# Minibinder mutations at the FliS interface

Target, the flagellar secretion chaperone FliS from Paenibacillaceae: MASQNISAYQSYQKNKYETASPHRLILMLYNGAVQYAMRAQRAIQSGDVKETNQYIQKTQAILYELISSLNEKEGGELARNLKNLYLYIIDRLIQANIKKNPDYIEEIIGHLNELKSAWEQIGKEVSLG

Starting binder, 63 residues: MSIKGKFMAEAEASGMSEAEFFEKMASAAAGNLSDERKERFKALIEEFKKDNGLTDEEVASLN

Predicted starting complex, target first:
């Protein structure tokens, strides 16, 4: 009985995301990663160490979750190449945070925007359920 | 070479059609989305929405 009432509330919240295709969910994560990286860059430029750490960590959290979602069995070498790219970006975020250097973040934003662009192209060519 | 260009070159080298490449890319990136993993994605998106004061539609349409 109580679980049905909780389920109805959860169903309302879930309908905003459960109707989103896996493609749309990943696009939203790339958008989030780009925005967090931009906030980290601005925080570095303003000398705000707390916000720098916070936004770099939030960017990394998205990338780690994207890594954990990869299907290496079905995606083969392409999935491994994606994993390596995500890990490379995570390492560049570490270096950006250690050195407080916004140029590292500029590189990262470039990579994330290229990933986003490729992912947008997938949405136009193939519908994902 | 861009990241997209590198992946397209890999697809061509493997003899994939453009449609096969896009489908394999989707499988690689999102083909193992359990309900639990979808909930983690949504939690990250909710956190991002809160941090930026955005709606679901605004997050999906950012460019």
């Amino acid at each position: 009985m109580a679980s049905q009432n909780i389920s109805a509330y959860q169903s309302y919240q879930k309908n905003k995301y459960e109707t989103a295709s896996p493609h749309r969910l990943i696009l939203m994560l790339y958008n989030g990663a780009v925005q967090y990286a931009m906030r980290a860059q601005r925080a570095i430029q303003s000398g705000d160490v707390k916000e720098t750490n916070q936004y770099i960590q939030k960017t990394q959290a998205i990338l780690y979750e994207l890594i954990s979602s990869l299907n290496e069995k079905e995606g083969g070498e392409l999935a491994r190449n994606l994993k390596n790219l995500y890990l490379y970006i995570i390492d560049r975020l570490i270096q950006a945070n250690i050195k407080k250097n916004p140029d590292y973040i500029e590189e990262i934003i470039g990579h994330l925007n290229e990933l986003k662009s490729a992912w947008e192209q997938i949405g136009k060519e193939v519908s994902l359920g | 070479m861009s990241i997209k260009g590198k992946f397209m070159a890999e697809a061509e080298a493997s003899g994939m059609s453009e449609a096969e490449f896009f489908e394999k890319m989707a499988s690689a990136a999102a083909g193992n989305l359990s309900d639990e993993r979808k909930e983690r994605f949504k939690a990250l998106i909710e956190e991002f929405k809160k941090d930026n004061g955005l709606t679901d539609e605004e997050v999906a349409s950012l460019n």

The site is mostly helical. The binder's first two helices lie against target Leu78, Leu82, Trp119 and Ile122, while its third runs past target Leu25, Met28, Leu29, Tyr36 and Glu65. All structures and changes in binding are computed by a model, and none is measured. Each candidate carries mutations in the binder and is compared with the reference, the best design up to that point.

1. F22Y, K42Y and E47V alter Phe22, which packs against target Gln121 and Ile122, Lys42, which rests on target Tyr17, and Glu47, which forms a salt bridge with target Lys58. The combination is predicted to be harmless and is not adopted. Tyr22 reaches target Glu125 and Val126, and Tyr42 hydrogen-bonds to the target backbone. Val47 loses the salt bridge, which may be dispensable or offset by these contacts.

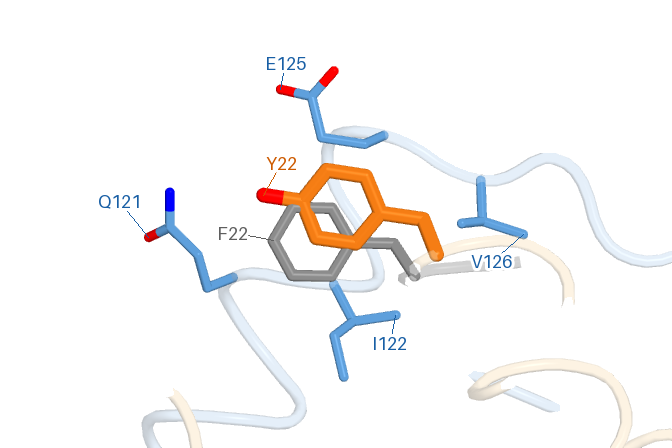
F22Y beside target Gln121, Ile122, Glu125 and Val126, with the old side chain gray, the new one orange and target residues blue. The close-ups each come from a single predicted structure, whose polar contacts are dashed; the text counts only contacts that most of the models share.

2. S2D and A60R affect the ends of the binder, where Ser2 grazes target Glu114 and Ala60 grazes target Arg24 and Met28. The pair is predicted to be harmless, and the reference stands. Asp2 stays peripheral, while Arg60 brings a like charge near target Arg24, perhaps tolerated because a long side chain can move aside.

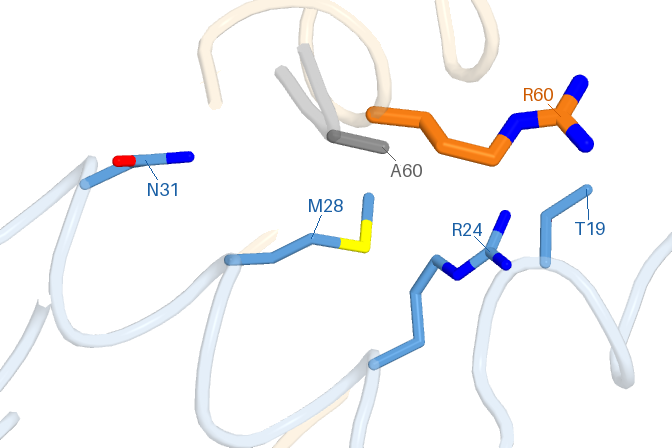
A60R with target Thr19, Arg24, Met28 and Asn31.

3. R37Y, R40A and N52R replace polar residues in helix 3. Arg37 hydrogen-bonds to target Ser68, Arg40 pairs with target Glu65, and Asn52 hydrogen-bonds to target Arg39. This candidate is predicted to be harmful and is dropped. The model cannot place it confidently. Losing the Glu65 salt bridge or putting arginine near target Arg39 could be responsible, but the effects cannot be separated.

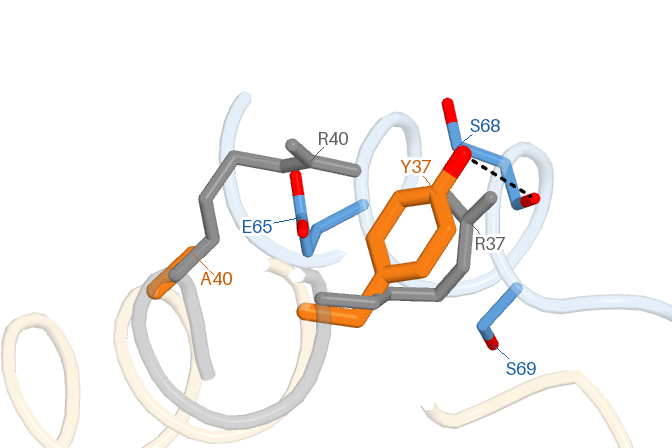
R37Y and R40A with target Glu65, Ser68 and Ser69.

4. F22Y returns with E57V and L62M. Phe22 lies on target Gln121 and Ile122, Glu57 has no stable partner, and Leu62 touches target Asn31. Predicted to be harmless, the set leaves the reference in place. Tyr22 adds target Glu125, Met62 adds target Gln35 and a backbone hydrogen bond with target Lys116, and Val57 only skims target Arg24. These contacts seem too peripheral to matter much.

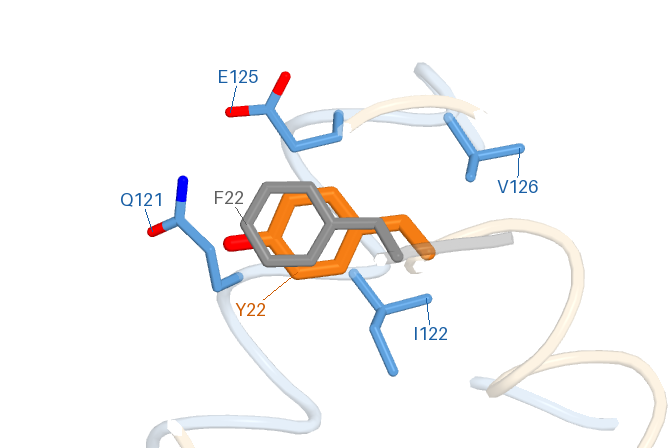
F22Y with target Gln121, Ile122, Glu125 and Val126.

5. K24L and L62F change Lys24, in slight contact with target Leu78, and Leu62, beside target Asn31. The result is predicted to be harmless and is not retained. Leu24 only brushes target Glu74, and Phe62 keeps the same partner, so the extra hydrophobic surface apparently finds little to cover.

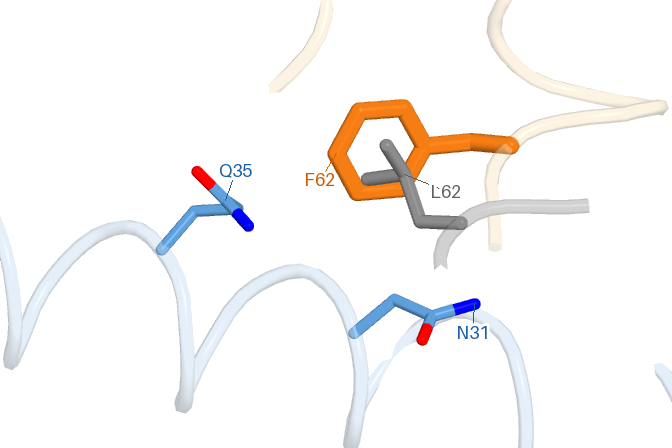
L62F with target Asn31 and Gln35.

6. S2H and K24T replace residues that hardly reach target Glu114 and Leu78, respectively. Together they are predicted to be harmless, and neither is kept. His2 has no consistent contact, while Thr24 settles against target Leu78. Both positions appear permissive.

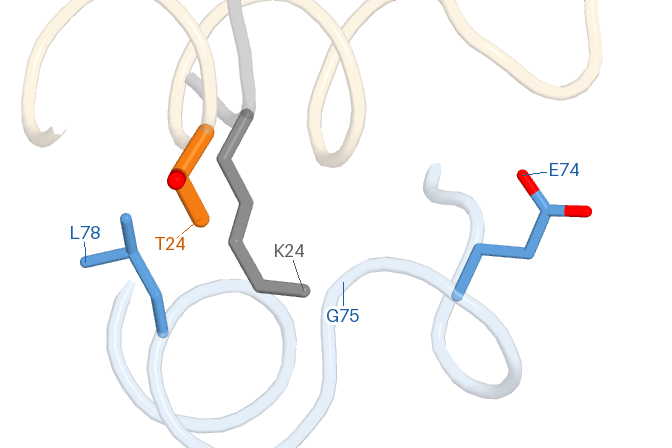
K24T with target Glu74, Gly75 and Leu78.

7. A26L and A29Q enlarge side chains in helix 2. Ala26 lies just within reach of target Trp119 and Ile122, and Ala29 packs against that tryptophan. The pair is predicted to be helpful and becomes the reference. Leu26 packs against target His23 and Trp119. Gln29 contacts target Ile26, Tyr86 and Trp119, and hydrogen-bonds to target Ser69, Tyr86 and the Leu66 backbone. The alanines probably left space unfilled, and glutamine's amide suits the polar groups lining it, although neither mutation is tested alone.

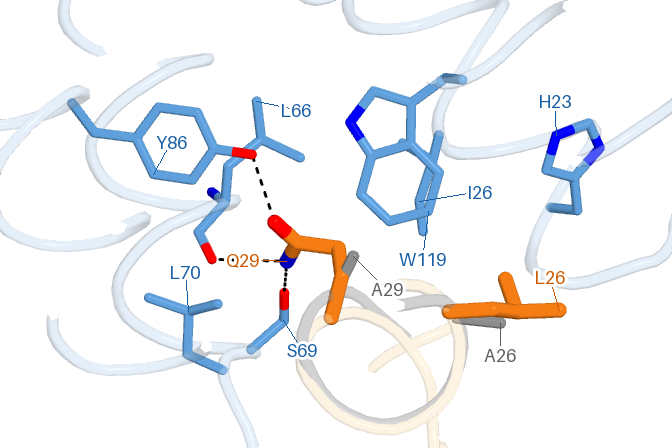
A29Q and A26L with target His23, Ile26, Leu66, Ser69, Leu70, Tyr86 and Trp119.

8. F22W and D51E change Phe22, now resting on target Ile122, and Asp51, which hydrogen-bonds with target Tyr36 and Arg39 and pairs with target Lys58. They are predicted to be harmless, so the reference is unchanged. Trp22 adds target Ala118. Glu51 keeps the Tyr36 hydrogen bond and the salt bridge, suggesting that either acidic side chain serves here.

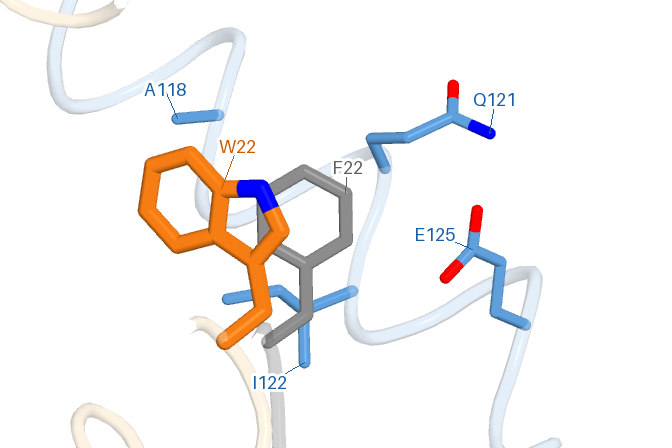
F22W with target Ala118, Gln121, Ile122 and Glu125.

9. F21L and M25E alter the hydrophobic face of helix 2, where Phe21 meets target Leu78 and Met25 meets target Trp119 and Ile122. The change is predicted to be harmful and is discarded. No reliable bound arrangement emerges. Burying a carboxylate among nonpolar side chains is a likely cost, and the smaller Leu21 may contribute.

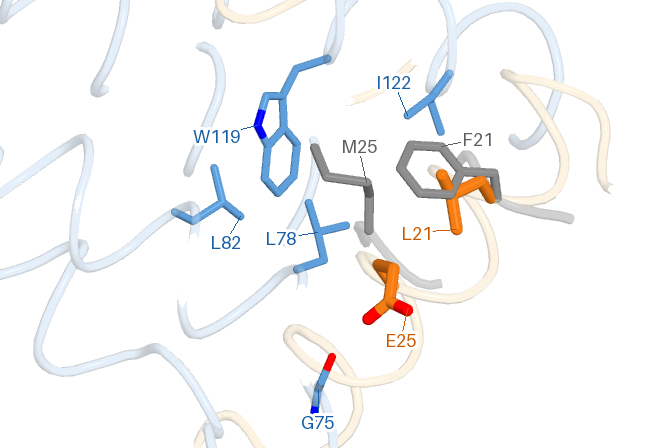
M25E and F21L with target Gly75, Leu78, Leu82, Trp119 and Ile122.

10. F22Y is combined with I45F. Phe22 contacts target Ile122, while Ile45 sits among target Leu25, Met28 and Leu29. This pairing is predicted to be harmful and is set aside. Tyr22 extends to target Gly123 and Val126, but Phe45 retains only Met28, and binder Val59 loses its contacts. Since F22Y is tolerated in earlier candidates, poor fit of the ring at position 45 is the likelier cause.

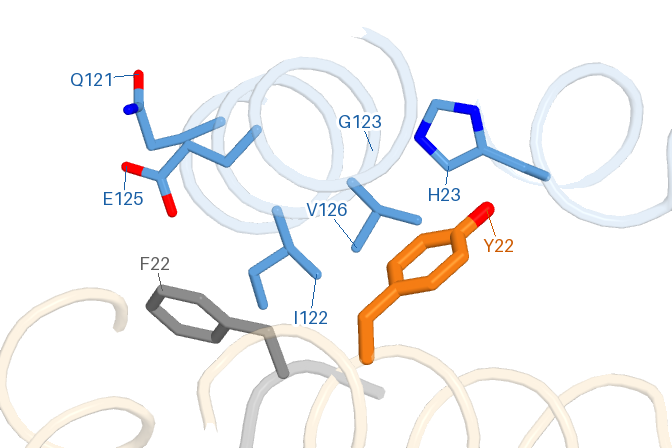
F22Y with target His23, Gln121, Ile122, Gly123, Glu125 and Val126.

11. I45N and E47D replace Ile45, on target Leu25, Met28 and Leu29, and Glu47, paired with target Lys58. The candidate is predicted to be harmful, and the reference holds. Asn45 loses both leucines, and the shorter Asp47 loses the salt bridge. Candidate 1 tolerates losing that bridge, which points toward position 45, where both a bulky ring and a polar amide seem to fit less well than isoleucine.

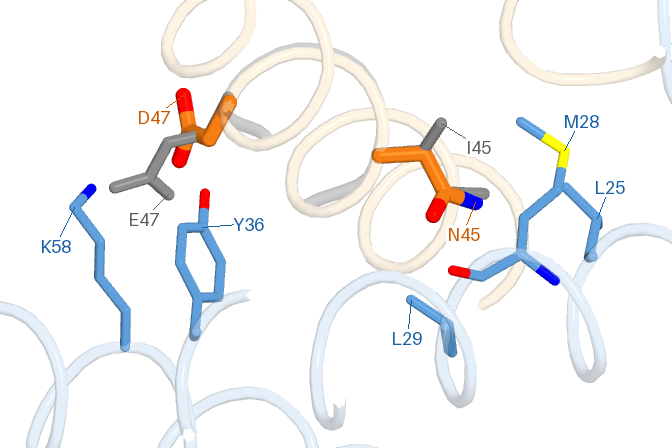
I45N and E47D with target Leu25, Met28, Leu29, Tyr36 and Lys58.

12. F22W, M25L and R37E change Phe22 on target Ile122, Met25 on target Trp119 and Ile122, and Arg37, which hydrogen-bonds to target Ser68. The set is predicted to be harmless and is not carried forward. Trp22 again reaches target Ala118, and Leu25 shifts to target Leu78 and Leu82, consistent with a general need for hydrophobicity there. Glu37 touches only target Ser69, so the Ser68 hydrogen bonds appear expendable.

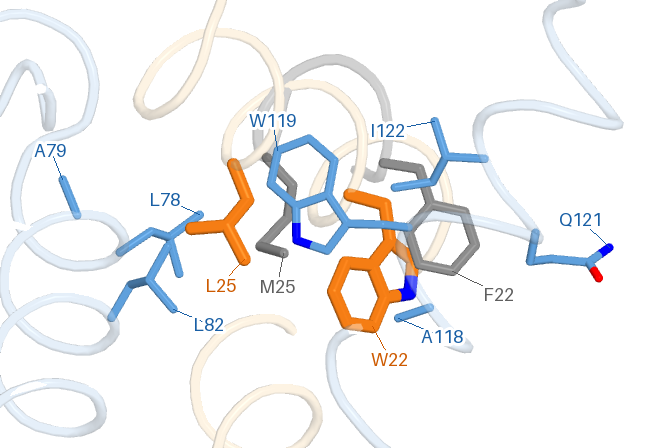
F22W and M25L with target Leu78, Ala79, Leu82, Ala118, Trp119, Gln121 and Ile122.

13. K4V, F7W and F41H span helices 1 and 3. Lys4 and Phe7 only graze target Glu114 and Ala118, respectively, while Phe41 packs against target Leu25, Leu29, Glu65 and Ser69. The combination is predicted to be strongly helpful and becomes the reference. Val4 packs against target Glu114 and Ala118, with a backbone hydrogen bond to the former. Trp7 spreads across target Leu78, Asn81, Leu82 and Leu85. His41 keeps most of the old packing and hydrogen-bonds to target Glu65. Firmer seating of helix 1 and a polar partner for that glutamate plausibly explain the gain, but individual contributions are unknown.

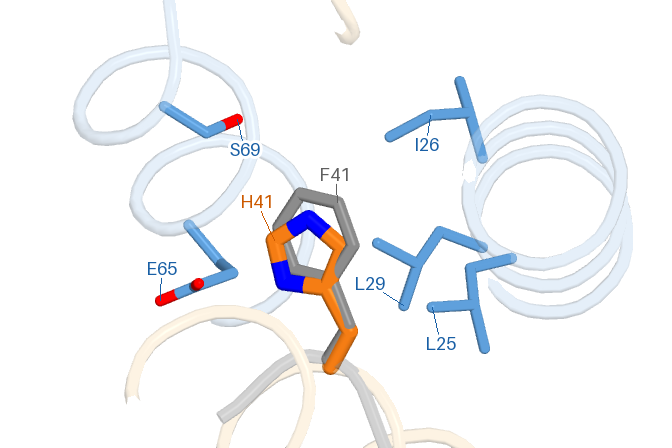
F41H with target Leu25, Ile26, Leu29, Glu65 and Ser69.

14. N32F, L44F and E47D alter loop residue Asn32, marginally touching target Asn71, Leu44, on target Leu29 and Glu65, and Glu47, paired with target Lys58. These mutations are predicted to be harmful and are rejected. Phe32 gains nothing, Phe44 trades target Leu29 for Ala61, and Asp47 again lacks the salt bridge. Weaker packing on Leu29, the lost pairing, or both may outweigh new salt bridges elsewhere.

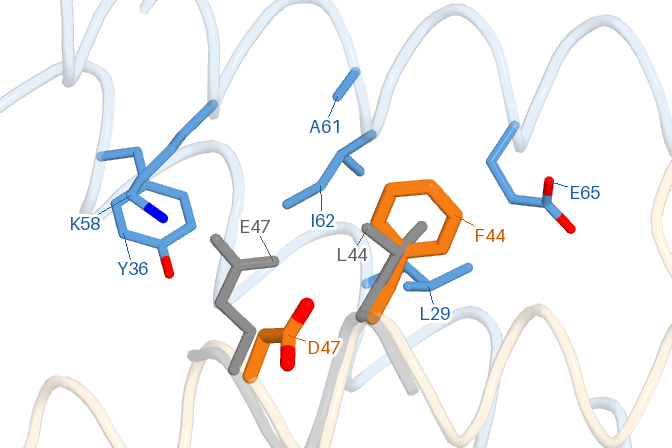
L44F and E47D with target Leu29, Tyr36, Lys58, Ala61, Ile62 and Glu65.

15. K38E and D51Y change Lys38, which lies on target Leu25, and Asp51, which engages target Tyr36, Arg39 and Lys58. The pair is predicted to be harmful and is not kept. Glu38 preserves its contact, whereas Tyr51 packs against target Tyr55 and Lys58 without the former hydrogen bonds or salt bridge. Given the tolerance for D51E, a carboxylate probably matters here, though the charge reversal at position 38 may also count.

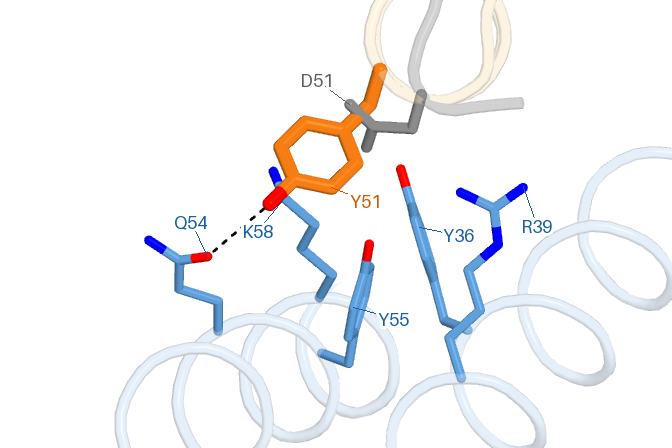
D51Y with target Tyr36, Arg39, Gln54, Tyr55 and Lys58.

16. F21L, A28G and E47A each shrink a side chain. Phe21 contacts target Leu78, Ala28 packs against target Ala79 and shares a backbone hydrogen bond with target Asn71, and Glu47 pairs with target Lys58. The candidate is predicted to be strongly harmful and is discarded. Leu21 keeps its partner, and Gly28 keeps the hydrogen bond but loses the packing. The salt bridge disappears, as do hydrogen bonds from binder Ser2 and Val4 to target Glu114. Glycine may also destabilize helix 2, but no single cause is established.

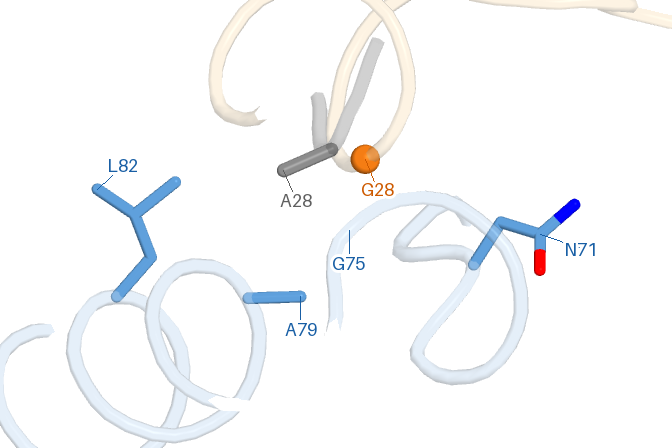
A28G with target Asn71, Gly75, Ala79 and Leu82.

17. F22W and N52Y replace Phe22, now against target Ala118, Gln121, Ile122 and Glu125, and Asn52, which hydrogen-bonds to target Arg39. The pair is predicted to be helpful and takes over as the reference. Trp22 has the same partners. Tyr52 packs against target Gln35 and Tyr36 and hydrogen-bonds to the Gln35 backbone. Earlier candidates with F22W show no gain, so tyrosine's combination of ring and hydroxyl is the likelier source, although the background has since changed.

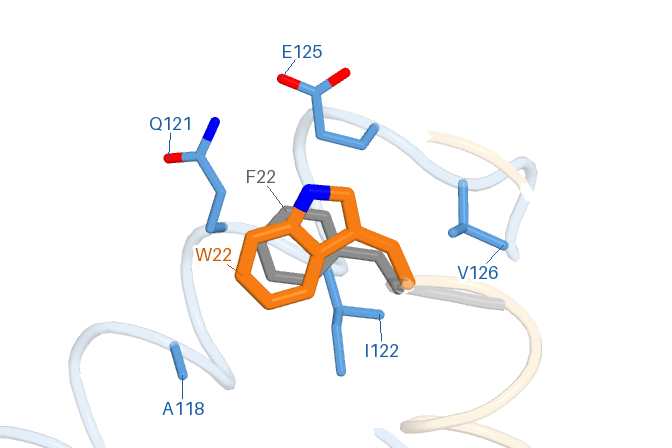
F22W with target Ala118, Gln121, Ile122, Glu125 and Val126.

18. W7L, H41F and A60D change Trp7, which covers target Leu78, Asn81, Leu82 and Leu85, His41, which hydrogen-bonds to target Glu65, and Ala60, loosely near target Arg24. Predicted to be harmful, the set is not adopted. Leu7 loses target Leu78 and Leu82, and Phe41 packs more widely but cannot make the hydrogen bond. A new salt bridge from Asp60 to target Arg24 apparently fails to compensate. This supports a role for Trp7, His41 or both.

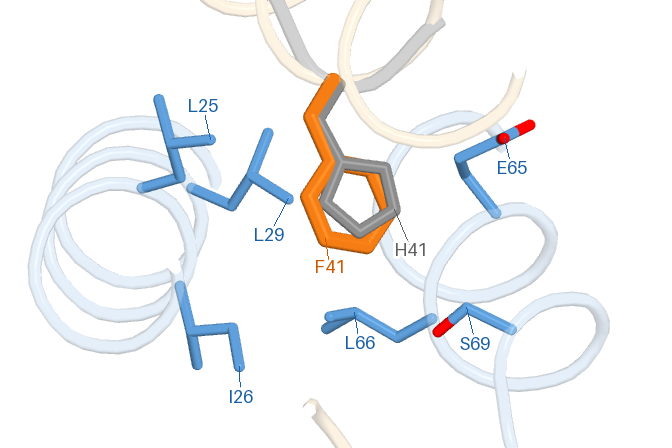
H41F with target Leu25, Ile26, Leu29, Glu65, Leu66 and Ser69.

19. K38I and K42L replace Lys38, which packs against target Leu25, and Lys42, which only skims it. They are predicted to be harmless, and the reference remains. Ile38 largely withdraws from target Leu25 while Leu42 meets target Tyr17, so the packing changes may cancel.

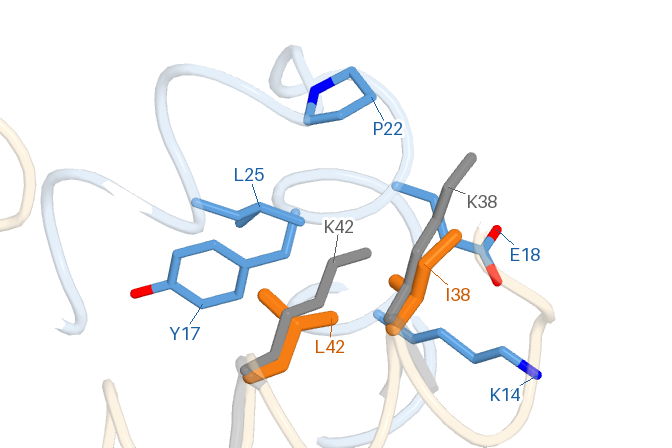
K42L and K38I with target Lys14, Tyr17, Glu18, Pro22 and Leu25.

The best design is candidate 17, which carries K4V, F7W, F22W, A26L, A29Q, F41H and N52Y. Its interface is modelled confidently, and it is predicted to bind far better than the starting design.

Final binder: MSIVGKWMAEAEASGMSEAEFWEKMLSAQAGNLSDERKERHKALIEEFKKDYGLTDEEVASLN

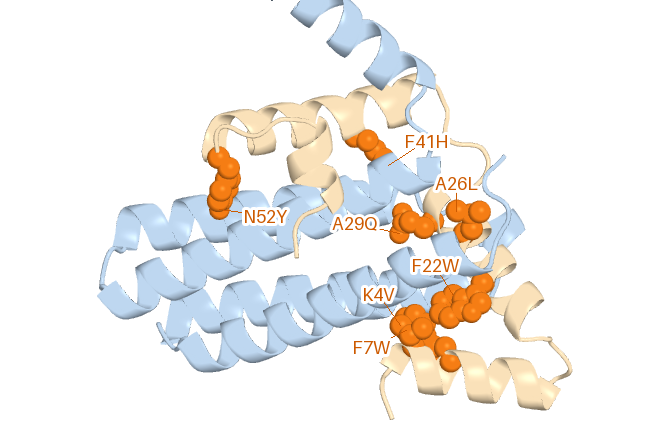
The final complex, with the target pale blue, the binder pale orange and side chains that differ from the start as orange spheres.

Along binder helices 1 and 2, the predictions favor close hydrophobic packing: valine at position 4, tryptophan at 7 over target Leu78, Leu82 and Leu85, aromatic rings at 21 and 22, methionine or leucine at 25, leucine at 26 and alanine at 28. Glutamine at 29 suits the partly polar pocket between target Ser69, Tyr86 and Trp119.

Along binder helix 3, they favor aliphatic side chains at 44 and 45 against target Leu29, with Arg40 and His41 facing target Glu65. An acid at 51 and tyrosine at 52 suit the surface around target Tyr36. Glu47 appears less essential, and positions 2, 24 and 62 offer little gain.

The predictions disfavor charge at binder position 25, leucine at 7 or 21, glycine at 28, rings at 44 or 45, asparagine at 45 and loss of the acid at 51. Because every candidate combines mutations, these preferences are inferences, best supported where a position is changed more than once.